Mutating a minibinder against a Bacteroidales Hpt domain

A lone histidine, the kind of residue that relays a phosphoryl group in Hpt domains, sits at one edge of the binding site on this Hpt domain-containing protein from a Bacteroidales bacterium. The site is mostly helical, with a hydrophobic patch bordered by polar and charged side chains. All structures and outcomes here were computed rather than measured, so every statement about binding is a prediction.

Target sequence: MNRKFKYVKLSYLKELSEESNDFIAEMINIFIRQVPVYITNMNKYLKDRNYEALNREAHTAKSSAMVFNMEETAEILKEIELTANDNNRNSISALISKAGNELNLACRELTDYLSEITNS

Starting binder, 70 residues: MSRRERREYIVDLIIFYAIILAWLIRALIRALASGDDEDSRRKVAKLRKQIERVAPDVERYARELREAEE

Structure prediction before any mutation:
């Protein structure tokens, strides 16, 4: 049962993969492993004032979110990537939290989807 | 994050985007083979743009993996 996704659209990945379930599952599993790392690293780099590393991590998270058509989340990550500095740390912290919550909810949607395609 | 965990993270990223890149290149080859009409040219242009966005990331991750090896 392919339920409504709130944060994720699989249309790009399905089109690209010619709807191969094994391919889609592999990409989803990698994403689910990586999301906690994106969130942990972005928070750490912000705390450490390491904006070069923060920008690279936000860019990576954004690129991965775009594969799953998470357009609103990708815009948040783009803002972090392009604007983070010493003058807006509280703002950037809030953006990391917002993107992180959306990424975590996407992982739940994708976990449910994996369960469906593994059992059918 | 441990050195092994960092290597595993980078390897996962390389795999993820290498797979995406391989499928984009496959789609590009098909679009080039479909002829020279306006639809085919538009597909080619879009795919080239997507490849141009993804390929530098794979190169960067590969560089980061070398650096993680010391």

The binder's first helix laid Phe16 against the target's hydrophobic patch, while its second helix reached target His59. Each round mutated the current lead, the best binder so far, and was compared with it.

Round 1 changed methionine 1 to threonine, isoleucine 20 to alanine, aspartate 57 to serine and tyrosine 61 to serine. On the target, the first had touched Val37 and the second Leu16, Met27 and Val67; the aspartate had hydrogen-bonded to His59 and Ser63, and the tyrosine to Thr60. The set amounted to a predicted downgrade. Binder Ala20 kept only target Val67, and the other new residues made little contact, suggesting that the shorter side chains could not reach.

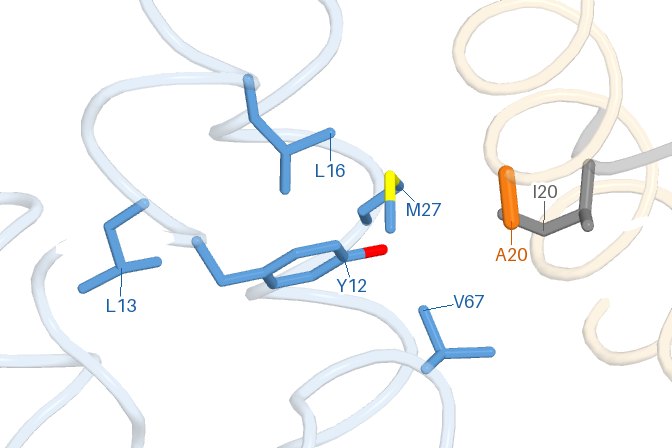
Isoleucine 20 to alanine near target Leu16, Met27 and Val67, with the old side chain gray, the new one orange and target residues blue. These views use one predicted model apiece and draw its polar contacts as dashes; only those that persist from model to model count as bonds in the text.

Round 2 changed phenylalanine 16 to tryptophan and aspartate 57 to alanine. The phenylalanine had packed against target Met27, Ile30, Ser64, Val67 and Phe68, and the aspartate had bonded to target His59 and Ser63. Predicted affinity sank below the current lead's. The tryptophan added target Phe31, but the alanine made no steady contact and binder Tyr17 lost its hydrogen bonds to target Ser64. The polar losses may have outweighed the extra packing.

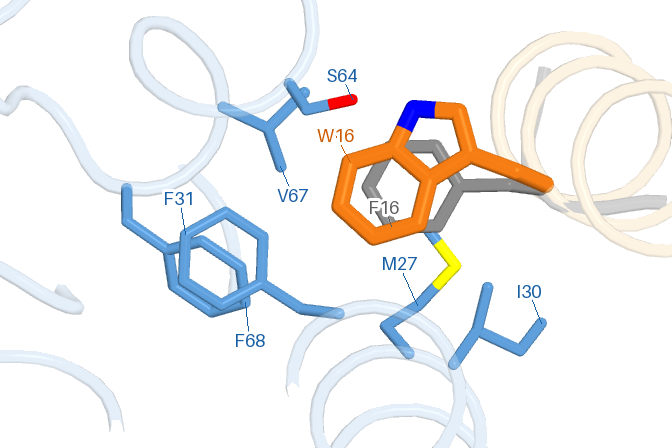
Phenylalanine 16 to tryptophan among target Met27, Ile30, Phe31, Val67 and Phe68.

Round 3 changed isoleucine 20 to leucine and tryptophan 23 to lysine. The isoleucine had touched target Leu16, Met27 and Val67, and the tryptophan target Leu16, Ser17, Glu18 and Phe23. The modelled interaction was strengthened, and this variant became the current lead. The leucine shifted to target Tyr12, while the lysine kept target Leu16 and Phe23. Contacts alone did not explain the gain, though a positive charge may suit this acidic edge.

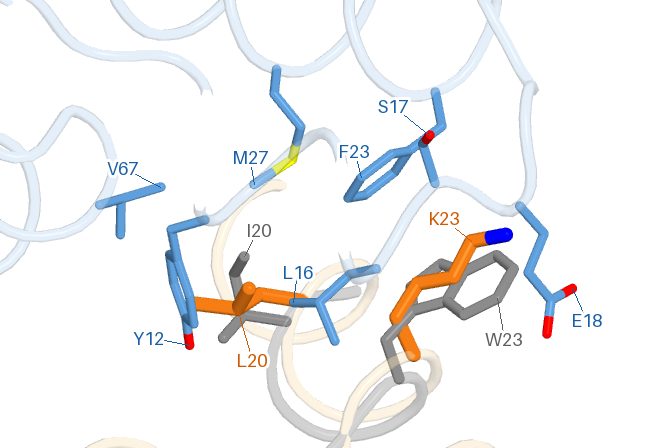
Tryptophan 23 to lysine and isoleucine 20 to leucine near target Tyr12, Leu16, Glu18 and Phe23.

Round 4 changed tyrosine 9 to serine and lysine 23 to tyrosine. The tyrosine had packed on target Gln34, Val37 and Tyr38 and hydrogen-bonded to target Glu57; the lysine had lain on target Leu16 and Phe23. With both in place, the binder was predicted to bind worse. The serine bonded only to target Gln34, and the new tyrosine added target Ser17. Salt bridges from binder Arg26 to target Glu18 and binder Glu64 to target Arg56 disappeared, possibly contributing.

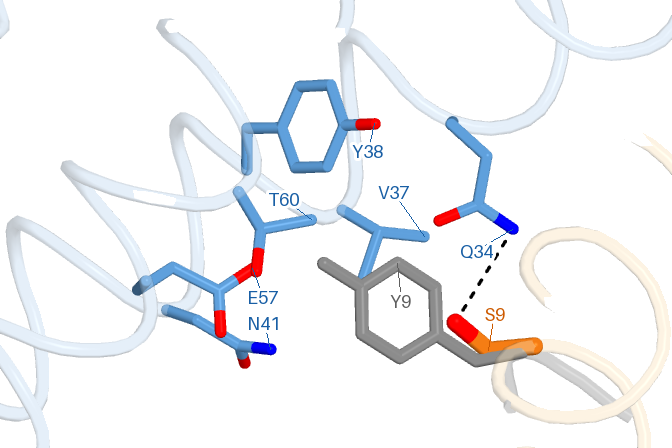
Tyrosine 9 to serine near target Gln34, Val37, Tyr38 and Glu57.

Round 5 changed tyrosine 9 to threonine and leucine 20 to tyrosine, replacing residues that had touched the target around Gln34 and at Tyr12, respectively. The computed consequence was weakened binding. The threonine only grazed target Gln34 and Val37, while the new tyrosine reached target Leu13, Leu16, Met27 and Val67. Its hydroxyl may have been poorly suited to such nonpolar surroundings, but neither mutation was isolated.

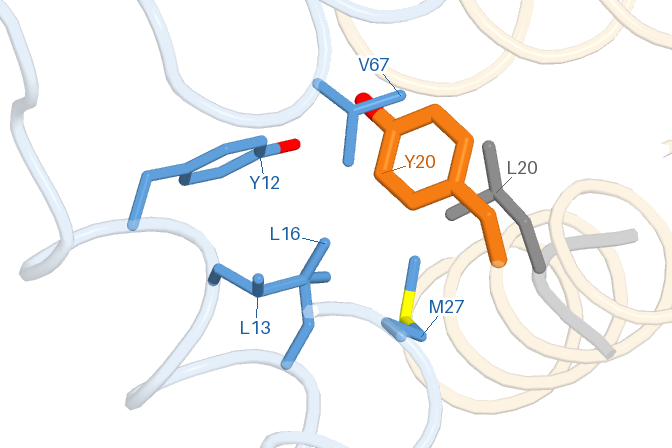
Leucine 20 to tyrosine near target Leu13, Leu16, Met27 and Val67.

Round 6 changed tyrosine 9 to tryptophan, aspartate 12 to proline, phenylalanine 16 to isoleucine and leucine 24 to phenylalanine. In that order, the old residues had covered target Gln34 and its neighbours, formed a salt bridge with target Arg33, filled the hydrophobic patch and touched target Leu16. Adopting these mutations would bring a large predicted loss of binding. No reliable complex emerged. Proline disrupts helices, and both that and the missing ring at position 16 were plausible causes.

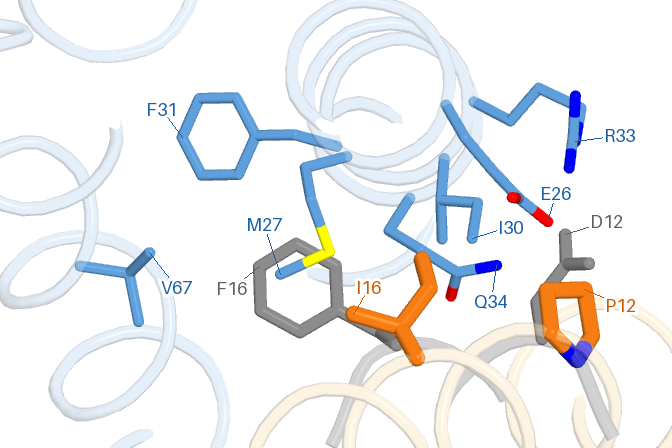
Phenylalanine 16 to isoleucine and aspartate 12 to proline, laid onto the earlier design's pose near target Met27, Ile30 and Arg33.

Round 7 changed phenylalanine 16 to aspartate and arginine 53 to leucine. The former had occupied the hydrophobic patch, and the latter had rested on target Met66. The pair represented a major predicted downgrade, and the binder could not be placed with confidence. Burying a carboxylate among nonpolar side chains is costly, making the aspartate the likelier cause.

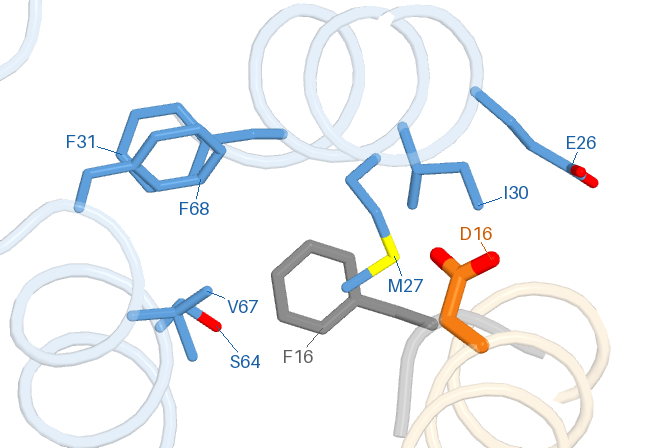
Phenylalanine 16 to aspartate, laid onto the earlier design's pose near target Met27, Ile30, Val67 and Phe68.

Round 8 changed isoleucine 15 to threonine, phenylalanine 16 to tryptophan, leucine 20 to phenylalanine and glutamine 50 to phenylalanine. The first had touched target Ile30, the second the patch, and the others target Tyr12. Expected affinity fell far below the current lead's. The tryptophan lacked the contacts with target Ser64 and Phe68, the threonine barely reached target Ile30, and binder Phe20 moved onto target Met27 and Val67. Larger rings at both 16 and 20 may have crowded the patch.

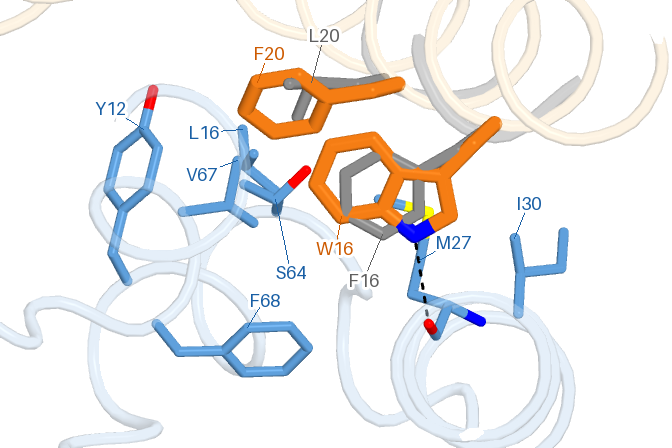
Phenylalanine 16 to tryptophan and leucine 20 to phenylalanine near target Leu16, Met27, Ile30 and Val67.

Round 9 repeated tyrosine 9 to serine and lysine 23 to tyrosine, adding glutamine 50 to aspartate and tyrosine 61 to histidine. The glutamine had packed on target Tyr12, and binder Tyr61 had packed on and bonded to target Thr60. The modelled interaction was roughly preserved, and the current lead was retained. The aspartate hydrogen-bonded to target Tyr12, the histidine kept only the packing, and binder Arg60 bonded to target His59. Together, the additions apparently offset the loss in round 4.

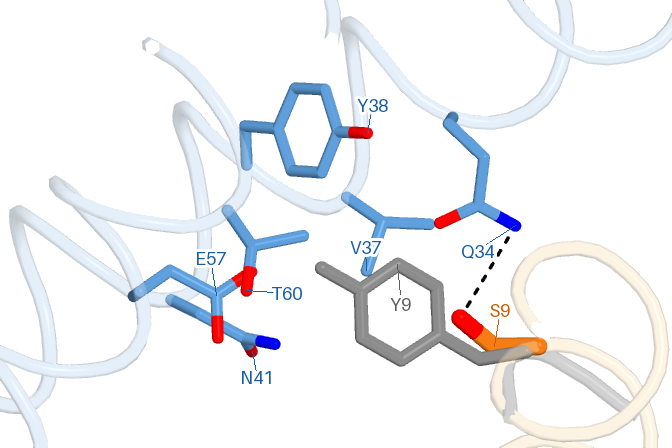
Tyrosine 9 to serine beside target Gln34, Val37 and Tyr38.

Round 10 changed leucine 24 to tyrosine and arginine 60 to proline. The leucine had touched target Leu16, and the arginine had hydrogen-bonded to target Thr60 near the like charge of target Arg56. This binder was predicted to bind far worse. The tyrosine gained a bond to target Tyr12, but the proline made almost no contact and binder Arg26 lost its bridge to target Glu18. The proline plausibly distorted the second helix.

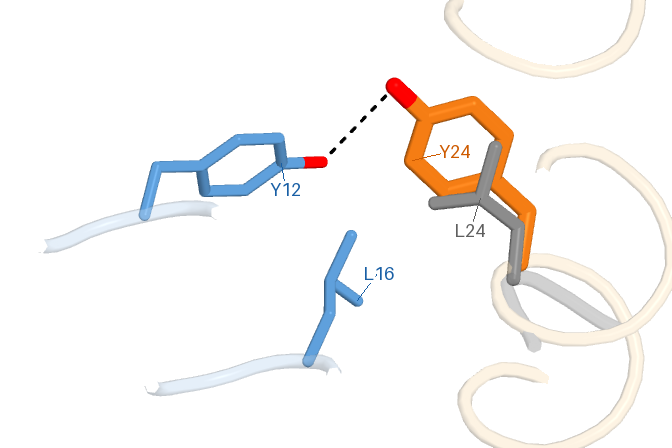
Leucine 24 to tyrosine beside target Tyr12 and Leu16.

Round 11 changed aspartate 12 to glutamate and leucine 13 to phenylalanine. The aspartate had engaged target Ile30, Arg33 and Gln34, and the leucine target Gln34, Tyr38 and Thr60. Weaker predicted binding followed. The glutamate kept the polar bonds but packed on target Arg33 instead of Ile30, and the phenylalanine kept the leucine's partners. These small differences did not explain the decline, though there may have been little room for larger residues.

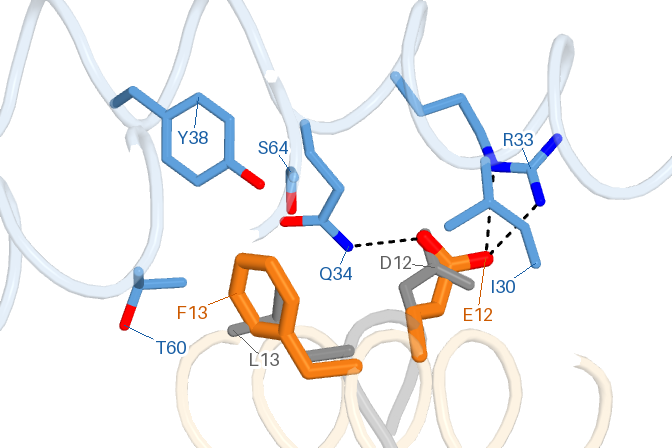
Leucine 13 to phenylalanine and aspartate 12 to glutamate near target Arg33, Gln34, Tyr38 and Thr60.

Round 12 changed phenylalanine 16 to asparagine and leucine 20 to glutamine, residues that had contacted the patch and target Tyr12, respectively. Were the binder to take on both, a severe loss of binding would be expected. The model found no dependable arrangement, probably because polar amides cover a hydrophobic surface poorly.

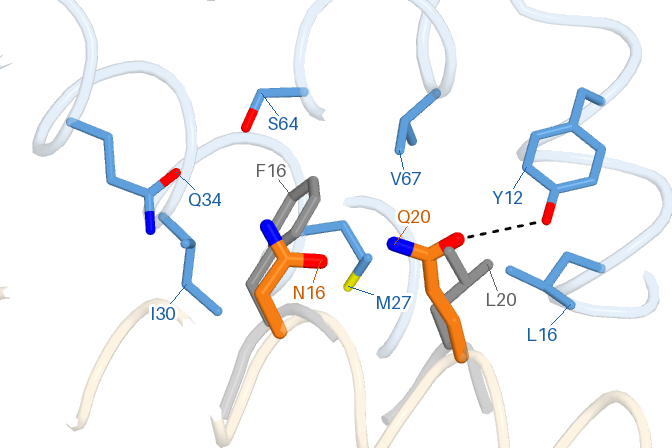
Phenylalanine 16 to asparagine and leucine 20 to glutamine near target Leu16, Met27, Ile30 and Val67.

Round 13 changed methionine 1 to glutamate and tyrosine 61 to lysine. The methionine had brushed target Val37 and Asn41, and the tyrosine had engaged target Thr60. The pair was about neutral for predicted binding and was not carried forward. The glutamate made no steady contact, while the lysine reproduced both the tyrosine's packing and its hydrogen bond, suggesting that position 61 needed no ring.

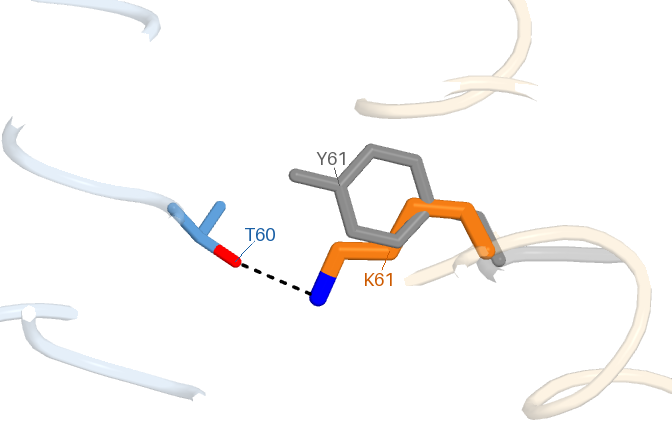
Tyrosine 61 to lysine beside target Thr60.

Round 14 changed tyrosine 9 to lysine, phenylalanine 16 to valine, lysine 46 to alanine and glutamine 50 to arginine. These positions had contacted the target around Gln34, at the patch, through a salt bridge to Glu15 and at Tyr12, respectively. Computed affinity dropped well below the current lead's, with no trustworthy complex. Valine was probably too small for the patch, although the other mutations may have contributed.

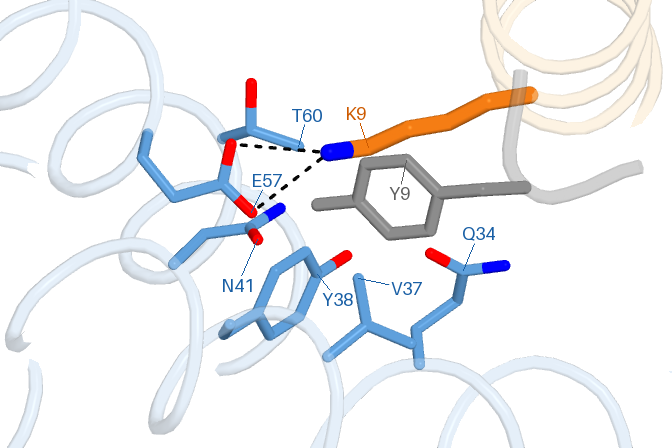
Tyrosine 9 to lysine near target Gln34, Val37, Tyr38 and Glu57.

Round 15 changed isoleucine 19 to methionine and aspartate 37 to serine. The isoleucine had packed on target Phe23, Glu26 and Met27, whereas the aspartate lay in a loop without steady target contact. The predicted interaction was strengthened, making this the current lead. The methionine kept the same partners and the serine remained off the interface, but binder Lys23 gained a salt bridge to target Glu18 and a bond to the backbone of target Ser17. A subtle repositioning may have allowed these contacts.

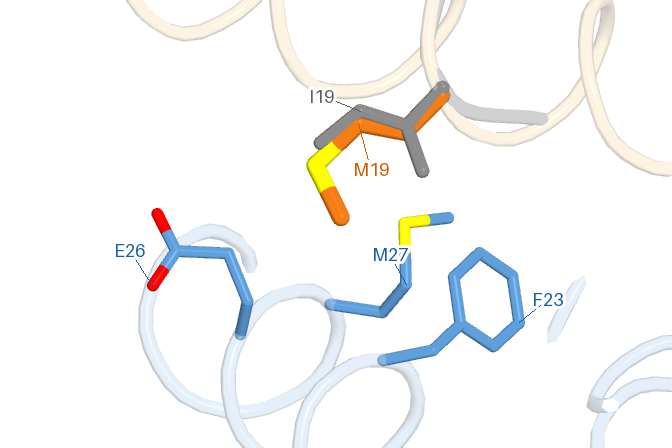
Isoleucine 19 to methionine against target Phe23, Glu26 and Met27.

Round 16 changed tyrosine 9 to serine, isoleucine 15 to arginine, glutamine 50 to aspartate and tyrosine 61 to histidine. The old residues had touched the target around Gln34 and at Ile30, Tyr12 and Thr60, respectively. This binder was predicted to bind better and became the current lead. The serine hydrogen-bonded to target Gln34 and the aspartate to target Tyr12, while the histidine packed on target Thr60. The arginine kept target Ile30 despite the nearby positive charge of target Arg33. Unlike round 9, this combination retained binder Lys23, which may have helped, though the arginine and the preceding round's mutations also differed.

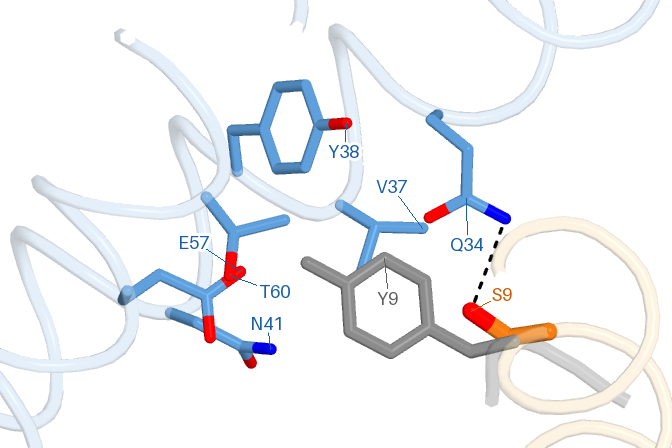
Tyrosine 9 to serine shown with target Gln34, Tyr38 and Glu57.

Round 17 changed alanine 18 to threonine and methionine 19 to leucine. The alanine had made no steady contact, and the methionine had touched target Phe23, Glu26 and Met27. The modelled consequence was essentially preserved binding, and the current lead stayed. The threonine remained off the interface, the leucine kept the methionine's partners, and binder Arg15 bridged to target Glu26. Leucine seemed to fill the space about equally well.

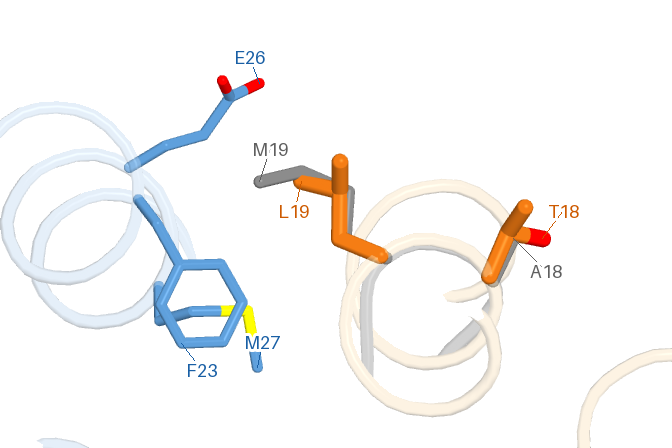
Methionine 19 to leucine and alanine 18 to threonine near target Phe23, Glu26 and Met27.

Round 18 changed leucine 13 to histidine, phenylalanine 16 to valine, leucine 20 to tyrosine and leucine 47 to phenylalanine. Binder Leu13 had packed on target Gln34, Tyr38 and Thr60, and binder Phe16 on the patch; the other leucines had only light contacts, including target Leu16. Taking these on would mean a predicted loss of binding. The histidine bonded to target Tyr38 and the rings at 20 and 47 added packing, but the valine lost target Ser64, Val67 and Phe68. The gains apparently could not compensate for an underfilled patch.

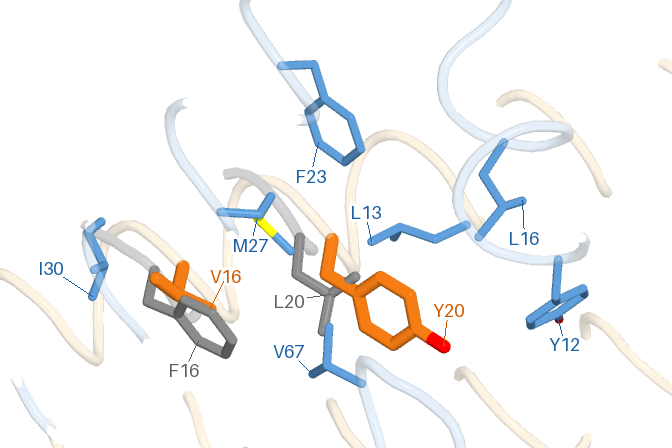
Leucine 20 to tyrosine and phenylalanine 16 to valine near target Leu16, Met27, Ile30 and Val67.

The best design overall came from round 16 and carried the mutations of rounds 3, 15 and 16. It was predicted to bind far better than the starting binder, with a confidently modelled interface.

Final sequence: MSRRERRESIVDLIRFYAMLLAKLIRALIRALASGDSEDSRRKVAKLRKDIERVAPDVERHARELREAEE

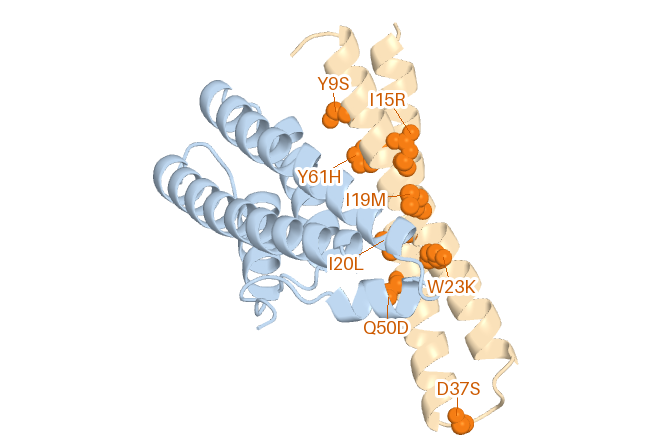
The whole final complex, with the target pale blue, the binder pale orange and side chains that differ from the start as orange spheres.

The predictions favored phenylalanine at binder position 16, against target Met27, Ile30, Val67 and Phe68; every variant replacing it fared worse, although always alongside other mutations. Around it, they favored moderately sized hydrophobic residues: leucine at 13, 20 and 24, and methionine or leucine at 19. Binder Tyr17, never mutated, hydrogen-bonded to target Thr60 and Ser64.

At the rim, the predictions favored complementary polar groups: binder Lys23, Arg26 and Arg30 toward target Glu18, and binder aspartates at 12, 50 and 57 toward target Arg33, Tyr12 and His59, respectively. Serine at 9 and histidine at 61 worked in combination with other changes, and position 1 appeared tolerant. The features to avoid, on these predictions, were small or polar residues at 16, aromatic rings at 20, loss of the aspartate at 57 and proline within either helix.